# Mutations in a nanobody designed against a deazaflavin-dependent oxidoreductase

The target was a nitroreductase-family deazaflavin-dependent oxidoreductase from an Anaerolineales bacterium, or possibly one domain of it. The site comprised several strands and loops, flanking helices and the C-terminal tail, and the binder was a nanobody of 123 residues. All structures and binding effects described here were computed, not measured.

Target sequence: MEQQLDEGLKQDRTIDITTIGRTTGAKRRIEIWFFNIDGRIYITGSPGTRGWYANMLANPKITFHLKCTVRGDIPGRAYPVTDTKERQRVLLAIFDELDGDRDLDMWITRSPLVEVDPCMDKVEIC

Starting nanobody: QVQLQESGGGLVQAGSSLRLACAATGSGFSDLHLGWYRQAPGKQRGMVAIIRHNGYREYADSVKGRFTISRDNAKNTVYLQMNSLKPEDTATYYCHARNPRVYLLPLEERDYWGQGTQVTVSS

Co-folded model of the target and the binder:
């Protein structure tokens, strides 16, 4: 189970996540991409405001719902990546995995970017 | 492999300050998330404060504004400065380290716990 979940986190891209609504406290489930960059898990989006990002800033608890390589739910905590040099390094690595051209400077300055710490079966420390 | 040793606990009066330290041995300290958790008798262990590998800090609501977590990567040490202590803060405080990287590692190689240090706050 845990090794299969690790393999999903290592290989998959498309996932559902559940966040806690900033205003309502209600669970919000959406489909999104995640990126495993050298063992660290990231979520980003195009420049601009995003509801999932606002939710994560207000409450860092999320759930990954793996649905490709393996099906399973992984609790985790998300926190923003705000340092410009770290954002550049991570976004360049993400862009290397994607097709198409993107405005790197716009993404460094305006895109939401979070790192996720998956808790596996350690719910008490999440 | 990481080993953790807490120090700085004790018996203090309400309103006092105390500083916990947790020294780590082993490699890779700067890559780890570090934290302090506490457990009072009959209660579950709960998060007090976390400091991520990149310095991002998070606190339990009950300690915000009173406690400060910090790390010194040169000394392989994480600290918890506890100000304005209350009797409700009485607990065993545990140092925790976590490797956030998603690798095929056994559970005992991802999470490390200290033995705990007692903090008792008298009224």

Residues were numbered sequentially along each chain, not by an antibody convention. Each round made one mutation in the running best, initially the starting nanobody.

## Round 1: phenylalanine in place of His33

Grafting phenylalanine onto the starting design in place of His33, in CDR1, loosened its predicted grip. The histidine had lain against the target's Tyr79 and Asp117 and hydrogen-bonded to Tyr79. The mutant could not be placed reliably on the target, so any explanation was tentative, but a larger, nonpolar ring may have suited this partly charged spot poorly. His33 was retained.

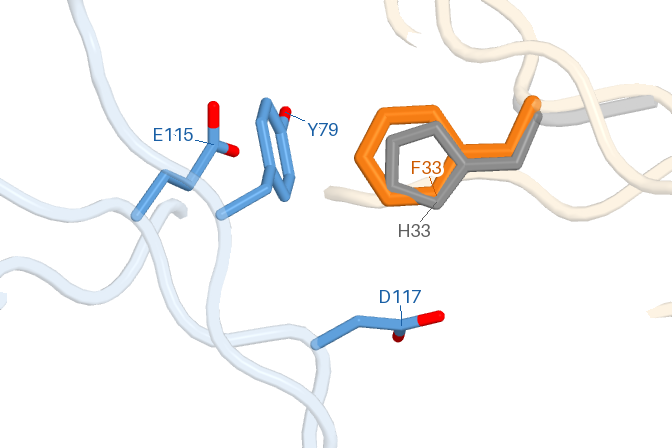
Phenylalanine in place of His33, with the target's Tyr79, Glu115 and Asp117; in close-ups the old side chain is gray, the new one orange and target residues blue. Dashes in these pictures mark polar contacts in a single prediction; some don't hold up in repeat predictions, and the text doesn't count them.

## Round 2: histidine in place of Leu107

Histidine in place of Leu107, in CDR3, improved the predicted affinity. Leucine had rested against the target's Glu2 and Asp121, whereas histidine only grazed Glu2. No new contact accounted for the gain, although a polar ring was plausibly more at home among acidic residues than a hydrocarbon. The mutant became the running best.

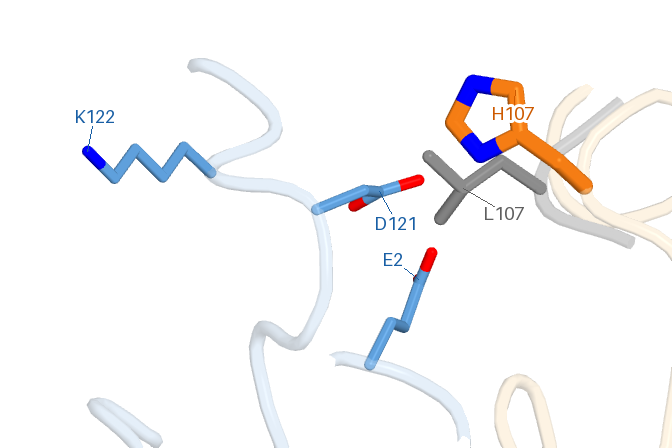
Histidine in place of Leu107, with the target's Glu2, Asp121 and Lys122.

## Round 3: threonine in place of Arg52

Once threonine stood in place of Arg52, in CDR2, the modelled interaction was strengthened. Arginine had formed a salt bridge with the target's Asp117, but had also brought its positive charge close to the target's Arg77. Threonine kept only the packing against the target's Tyr79, so relief of repulsion may have outweighed the lost bridge.

Elsewhere, the binder's Val102, Tyr103 and His107 gained contact with the target's Pro118, Asn36 and Met120, respectively. The binder's His33 lost its hydrogen bond to Tyr79 and its contact with Asp117, and its His53 stopped packing against the target's Glu115. Thr52 was carried forward.

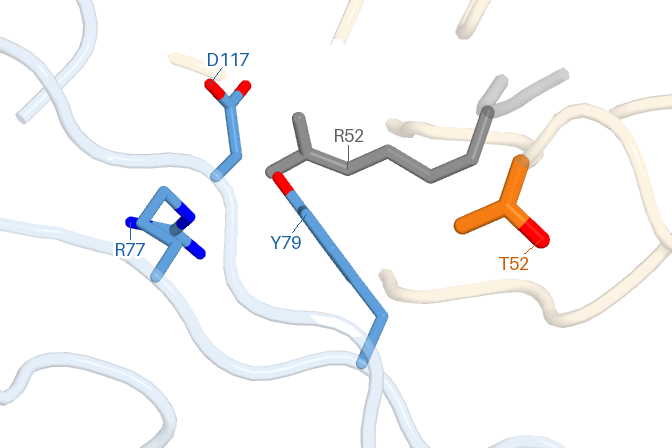
Threonine in place of Arg52, with the target's Arg77, Tyr79 and Asp117.

## Round 4: valine in place of Tyr103

Valine in place of Tyr103, in CDR3, was computed to be negative for binding. Tyrosine had spanned the target's Asp6, Lys10, Asn36 and Gly39, hydrogen-bonding to Asn36 and the Gly39 backbone. Valine touched Leu9, Lys10 and Gly39 but lacked the hydroxyl.

The binder's Val102 also lost its hold on the target's Leu9, Gly39 and Ile41. New salt bridges from the binder's Arg110 to the target's Glu2 and Asp6 did not compensate, suggesting that the large ring helped seat the loop. Tyr103 stayed.

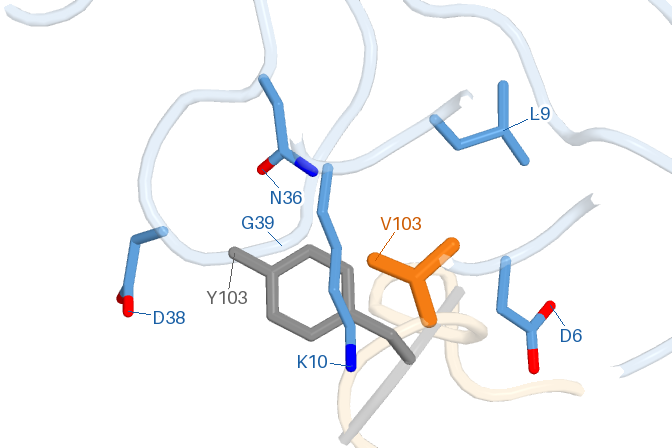
Valine in place of Tyr103, with the target's Asp6, Leu9, Lys10, Asn36, Asp38 and Gly39.

## Round 5: tyrosine in place of Arg101

There was reason to expect that tyrosine in place of Arg101, in CDR3, made binding weaker. Arginine had engaged the target's Asp38 through a salt bridge and a backbone hydrogen bond. Tyrosine lost both but still lay against the target's Gly39 and Arg40, while the binder's Tyr103 and His107 shed contacts. The link to Asp38 thus seemed worth the like charge of nearby Arg40, and Arg101 was kept.

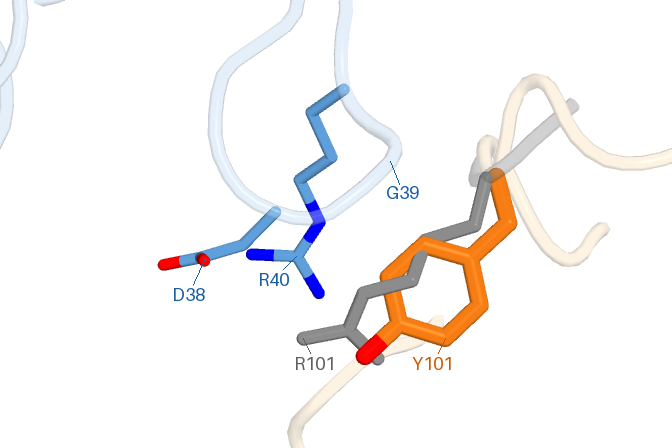
Tyrosine in place of Arg101, with the target's Asp38, Gly39 and Arg40.

## Round 6: isoleucine in place of Asp31

Our calculations indicated that isoleucine in place of Asp31, in CDR1, strongly disfavored complex formation. Aspartate had formed a salt bridge with the target's Arg40, and without it no dependable binding arrangement emerged. A hydrocarbon probably left that positive charge without a suitable partner. The mutation was discarded.

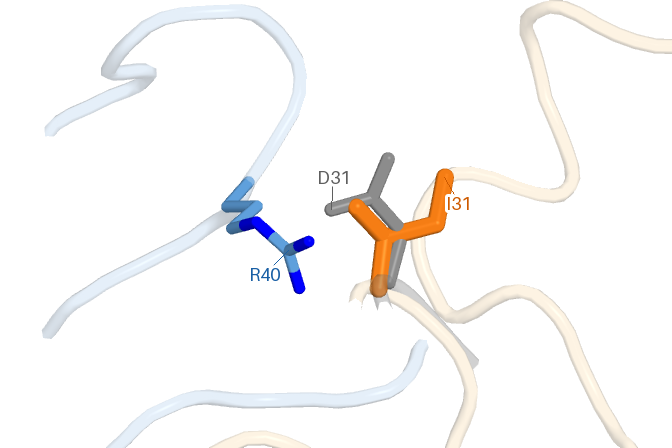
Isoleucine in place of Asp31, with the target's Arg40.

## Round 7: serine in place of Asn54

Grafting serine onto the running best in place of Asn54, in CDR2, improved its predicted grip. Both side chains rested against the target's Glu86. The binder's Arg98 lost a hydrogen bond to the backbone of the target's Pro118, and its Tyr103 parted from the target's Asn36. The contacts therefore did not explain the gain, though a smaller polar residue may have fitted more easily. Ser54 joined His107 and Thr52 in the running best.

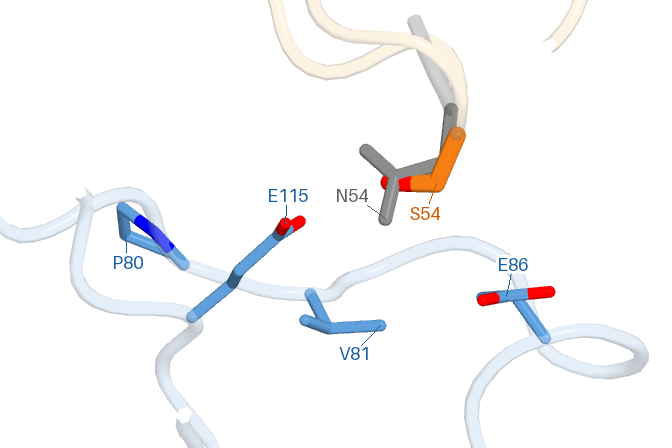
Serine in place of Asn54, with the target's Pro80, Val81, Glu86 and Glu115.

## Round 8: leucine in place of Tyr56

Leucine in place of Tyr56, in CDR2, greatly weakened the predicted affinity. Tyrosine had covered the target's Tyr79 and Pro80, but leucine reached only Tyr79. The binder's His33 and Ile50 also left Tyr79, and its Arg45 lost a salt bridge to the target's Glu124. Contacts gained with the target's Glu115, Asp117 and Pro118 did not make up the loss. A flat ring seemed to support the surrounding packing, and Tyr56 remained.

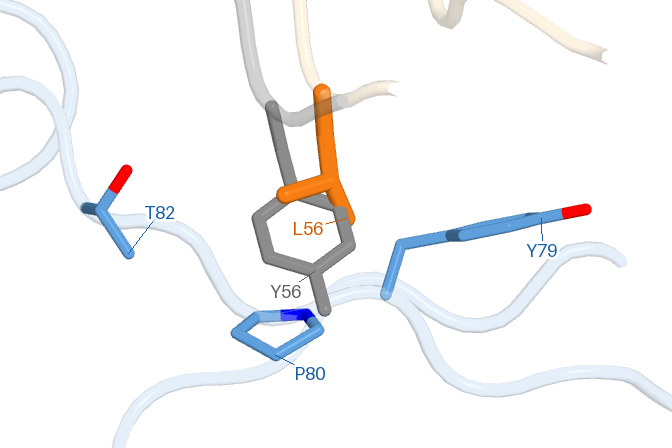
Leucine in place of Tyr56, with the target's Tyr79, Pro80 and Thr82.

## Round 9: phenylalanine in place of Tyr56

With phenylalanine in place of Tyr56, the modelled interaction was essentially preserved. The new ring still covered the target's Tyr79 and Pro80, although the binder's Ile50 lost touch with Tyr79. Set beside the leucine result, this suggested that the aromatic ring mattered and its hydroxyl was dispensable. The running best was unchanged.

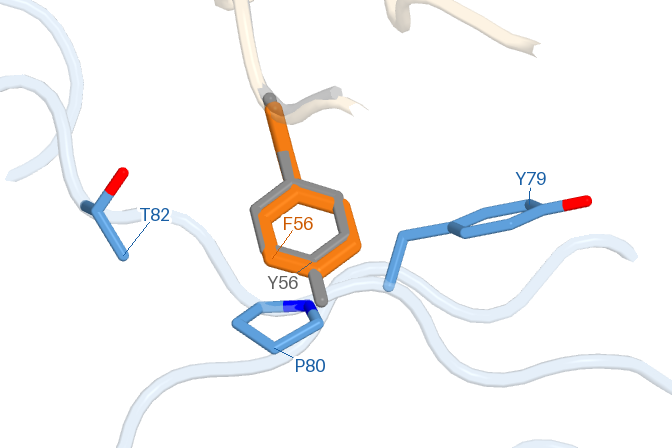
Phenylalanine in place of Tyr56, with the target's Tyr79, Pro80 and Thr82.

## Round 10: phenylalanine in place of Val102

Phenylalanine in place of Val102, in CDR3, was computed to be unfavorable for binding. Valine had nestled against the target's Leu9 and Ile41, its backbone hydrogen-bonded to that of Gly39. Phenylalanine made no lasting contact, presumably because it was too bulky for this hydrophobic niche. The binder's Arg98 regained its bond to the target's Pro118, but this was not enough, and Val102 was retained.

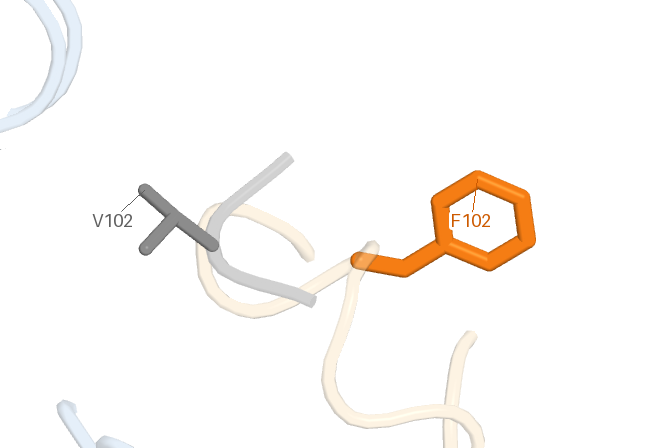
Phenylalanine in place of Val102, with the old binder laid onto the new pose and no target residue close enough to draw.

## Round 11: leucine in place of Arg110

Leucine in place of Arg110, in CDR3, was expected to make binding much weaker. Arginine had merely brushed the target's Met120 and Asp121, while leucine sat against Asp121. The binder's Arg101 also lost its hydrogen bond to the target's Asp38 and its packing on Arg40. Direct contacts hardly explained so large an effect; the arginine may have shaped the loop or complemented the acidic surroundings. Arg110 stayed.

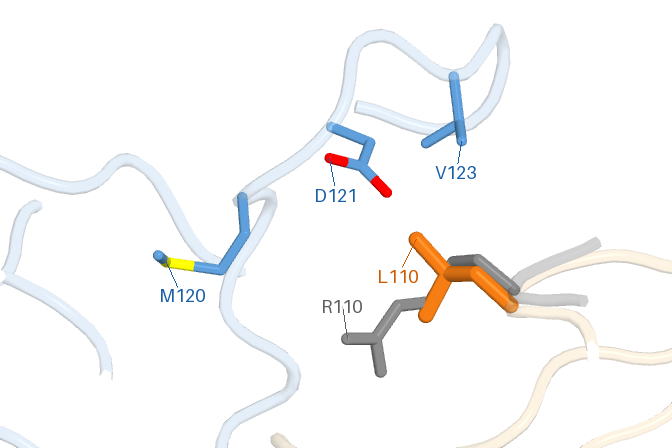
Leucine in place of Arg110, with the target's Met120, Asp121 and Val123.

## Round 12: glutamate in place of Asp31

Our calculations indicated that glutamate in place of Asp31 was roughly neutral toward complex formation. Aspartate had held the target's Arg40 by a salt bridge and a backbone hydrogen bond, whereas the longer glutamate made only glancing contact. Negative charge nearby therefore seemed to count for more than exact geometry. Aspartate was kept.

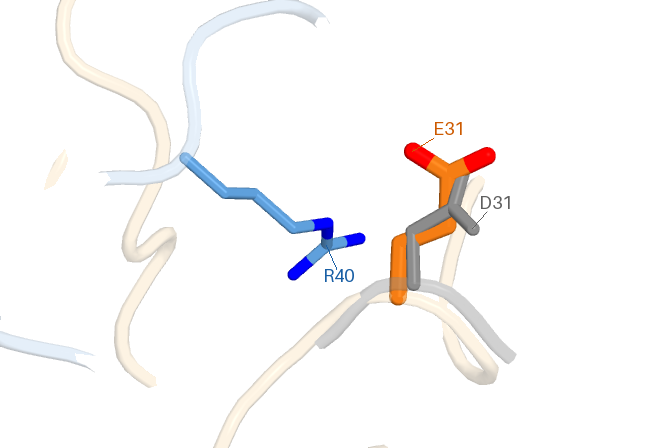
Glutamate in place of Asp31, with the target's Arg40.

## Round 13: isoleucine in place of Leu105

Grafting isoleucine onto the running best in place of Leu105, in CDR3, left its predicted grip about the same. Neither isomer touched the target consistently. The binder's Arg98 exchanged a salt bridge to the target's Asp121 for a hydrogen bond to Pro118, and its Tyr103 regained the target's Asp6 and Asn36, with no evident net benefit. The mutation was not adopted.

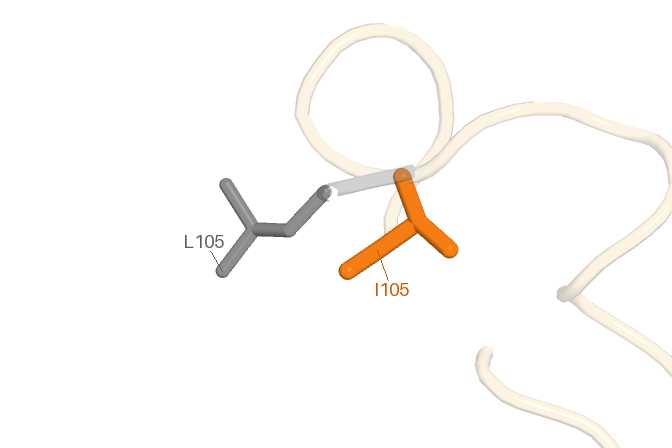
Isoleucine in place of Leu105, with no target residue close enough to draw.

## Round 14: tyrosine in place of Asp31

Tyrosine in place of Asp31 sharply lowered the predicted affinity. The backbone hydrogen bond to the target's Arg40 survived, but the salt bridge vanished and the binder's Arg101 no longer packed against Arg40. Both uncharged replacements had fared badly while glutamate was tolerated, pointing to a need for an acid here. Asp31 remained.

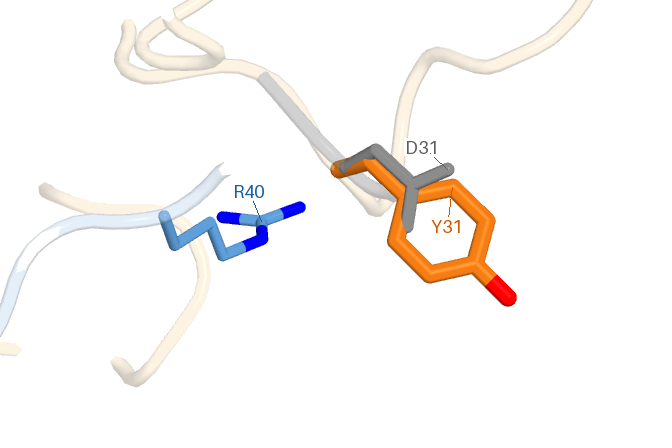
Tyrosine in place of Asp31, with the target's Arg40.

## Round 15: arginine in place of Tyr56

Once arginine stood in place of Tyr56, the modelled interaction was severely undermined. The tyrosine ring had lain over the target's Tyr79 and Pro80, and the mutant yielded no trustworthy complex to inspect. A flexible, charged chain was probably a poor substitute, consistent with a preference for an aromatic ring. The mutation was dropped.

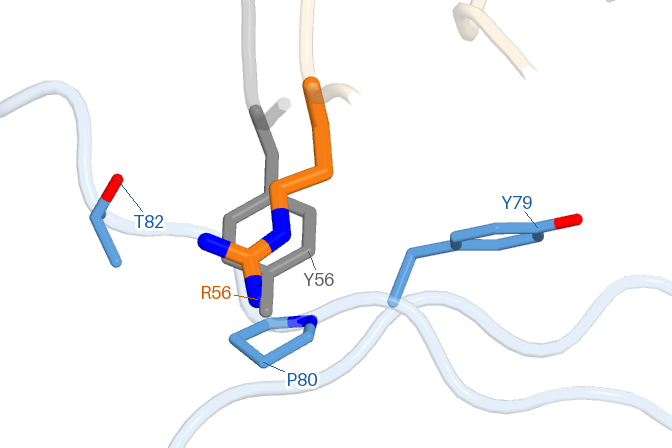
Arginine in place of Tyr56, with the target's Tyr79, Pro80 and Thr82.

## Round 16: valine in place of Ile50

Valine in place of Ile50, in CDR2, was computed to make little difference to binding. Both branched side chains touched the target's Tyr79, so the extra carbon of isoleucine appeared to add little. The running best kept Ile50.

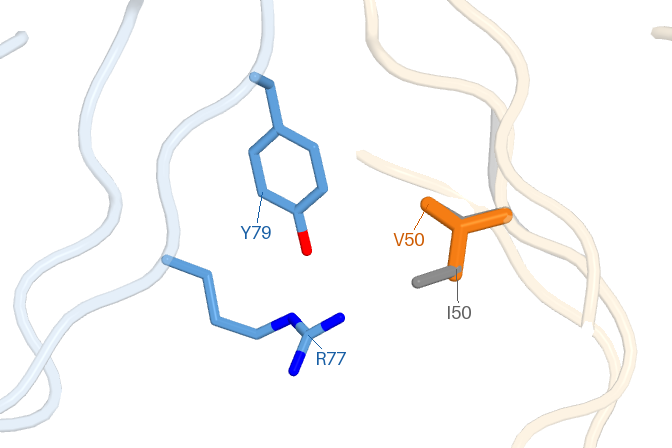
Valine in place of Ile50, with the target's Arg77 and Tyr79.

## The resulting design

The best design overall carried histidine in place of Leu107, threonine in place of Arg52 and serine in place of Asn54. It was predicted to bind far better than the starting nanobody, and its interface was modelled with confidence.

Final nanobody: QVQLQESGGGLVQAGSSLRLACAATGSGFSDLHLGWYRQAPGKQRGMVAIITHSGYREYADSVKGRFTISRDNAKNTVYLQMNSLKPEDTATYYCHARNPRVYLLPHEERDYWGQGTQVTVSS

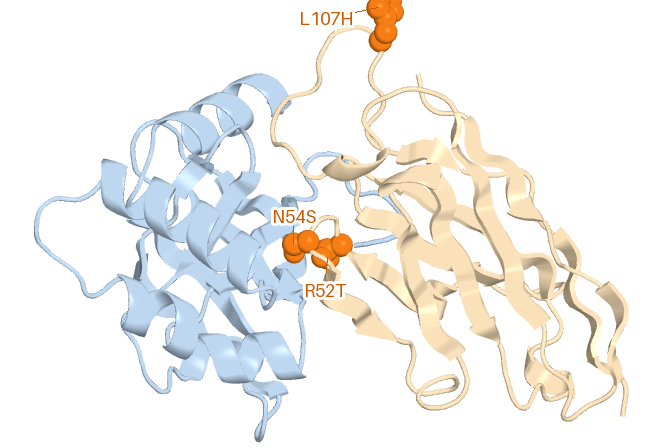
The whole final complex, with the target pale blue, the binder pale orange and side chains that differ from the start as orange spheres.

## What the predictions favored at this site

The predictions favored an acid at binder position 31, facing the target's Arg40, and an aromatic ring at 56, over the target's Tyr79 and Pro80. Around that ring they favored histidine at 33, either isoleucine or valine at 50, and small polar residues at 52 and 54. In CDR3 they favored arginine at 101 for the target's Asp38, compact valine at 102 for its Leu9 and Ile41, tyrosine at 103, histidine at 107 and arginine at 110.

The binder's Glu58 paired with the target's Arg77, its His53 with Arg40 and Glu115, and its Arg98 with Asp117 and Asp121, while framework residues met the target's tail. These positions were never mutated, so their importance remained untested.

The changes to avoid, on these predictions, were removing the charge at 31, 101 or 110, giving up the ring at 56 or 103, adding bulk at 33 or 102, and placing a positive charge at 52 beside the target's Arg77.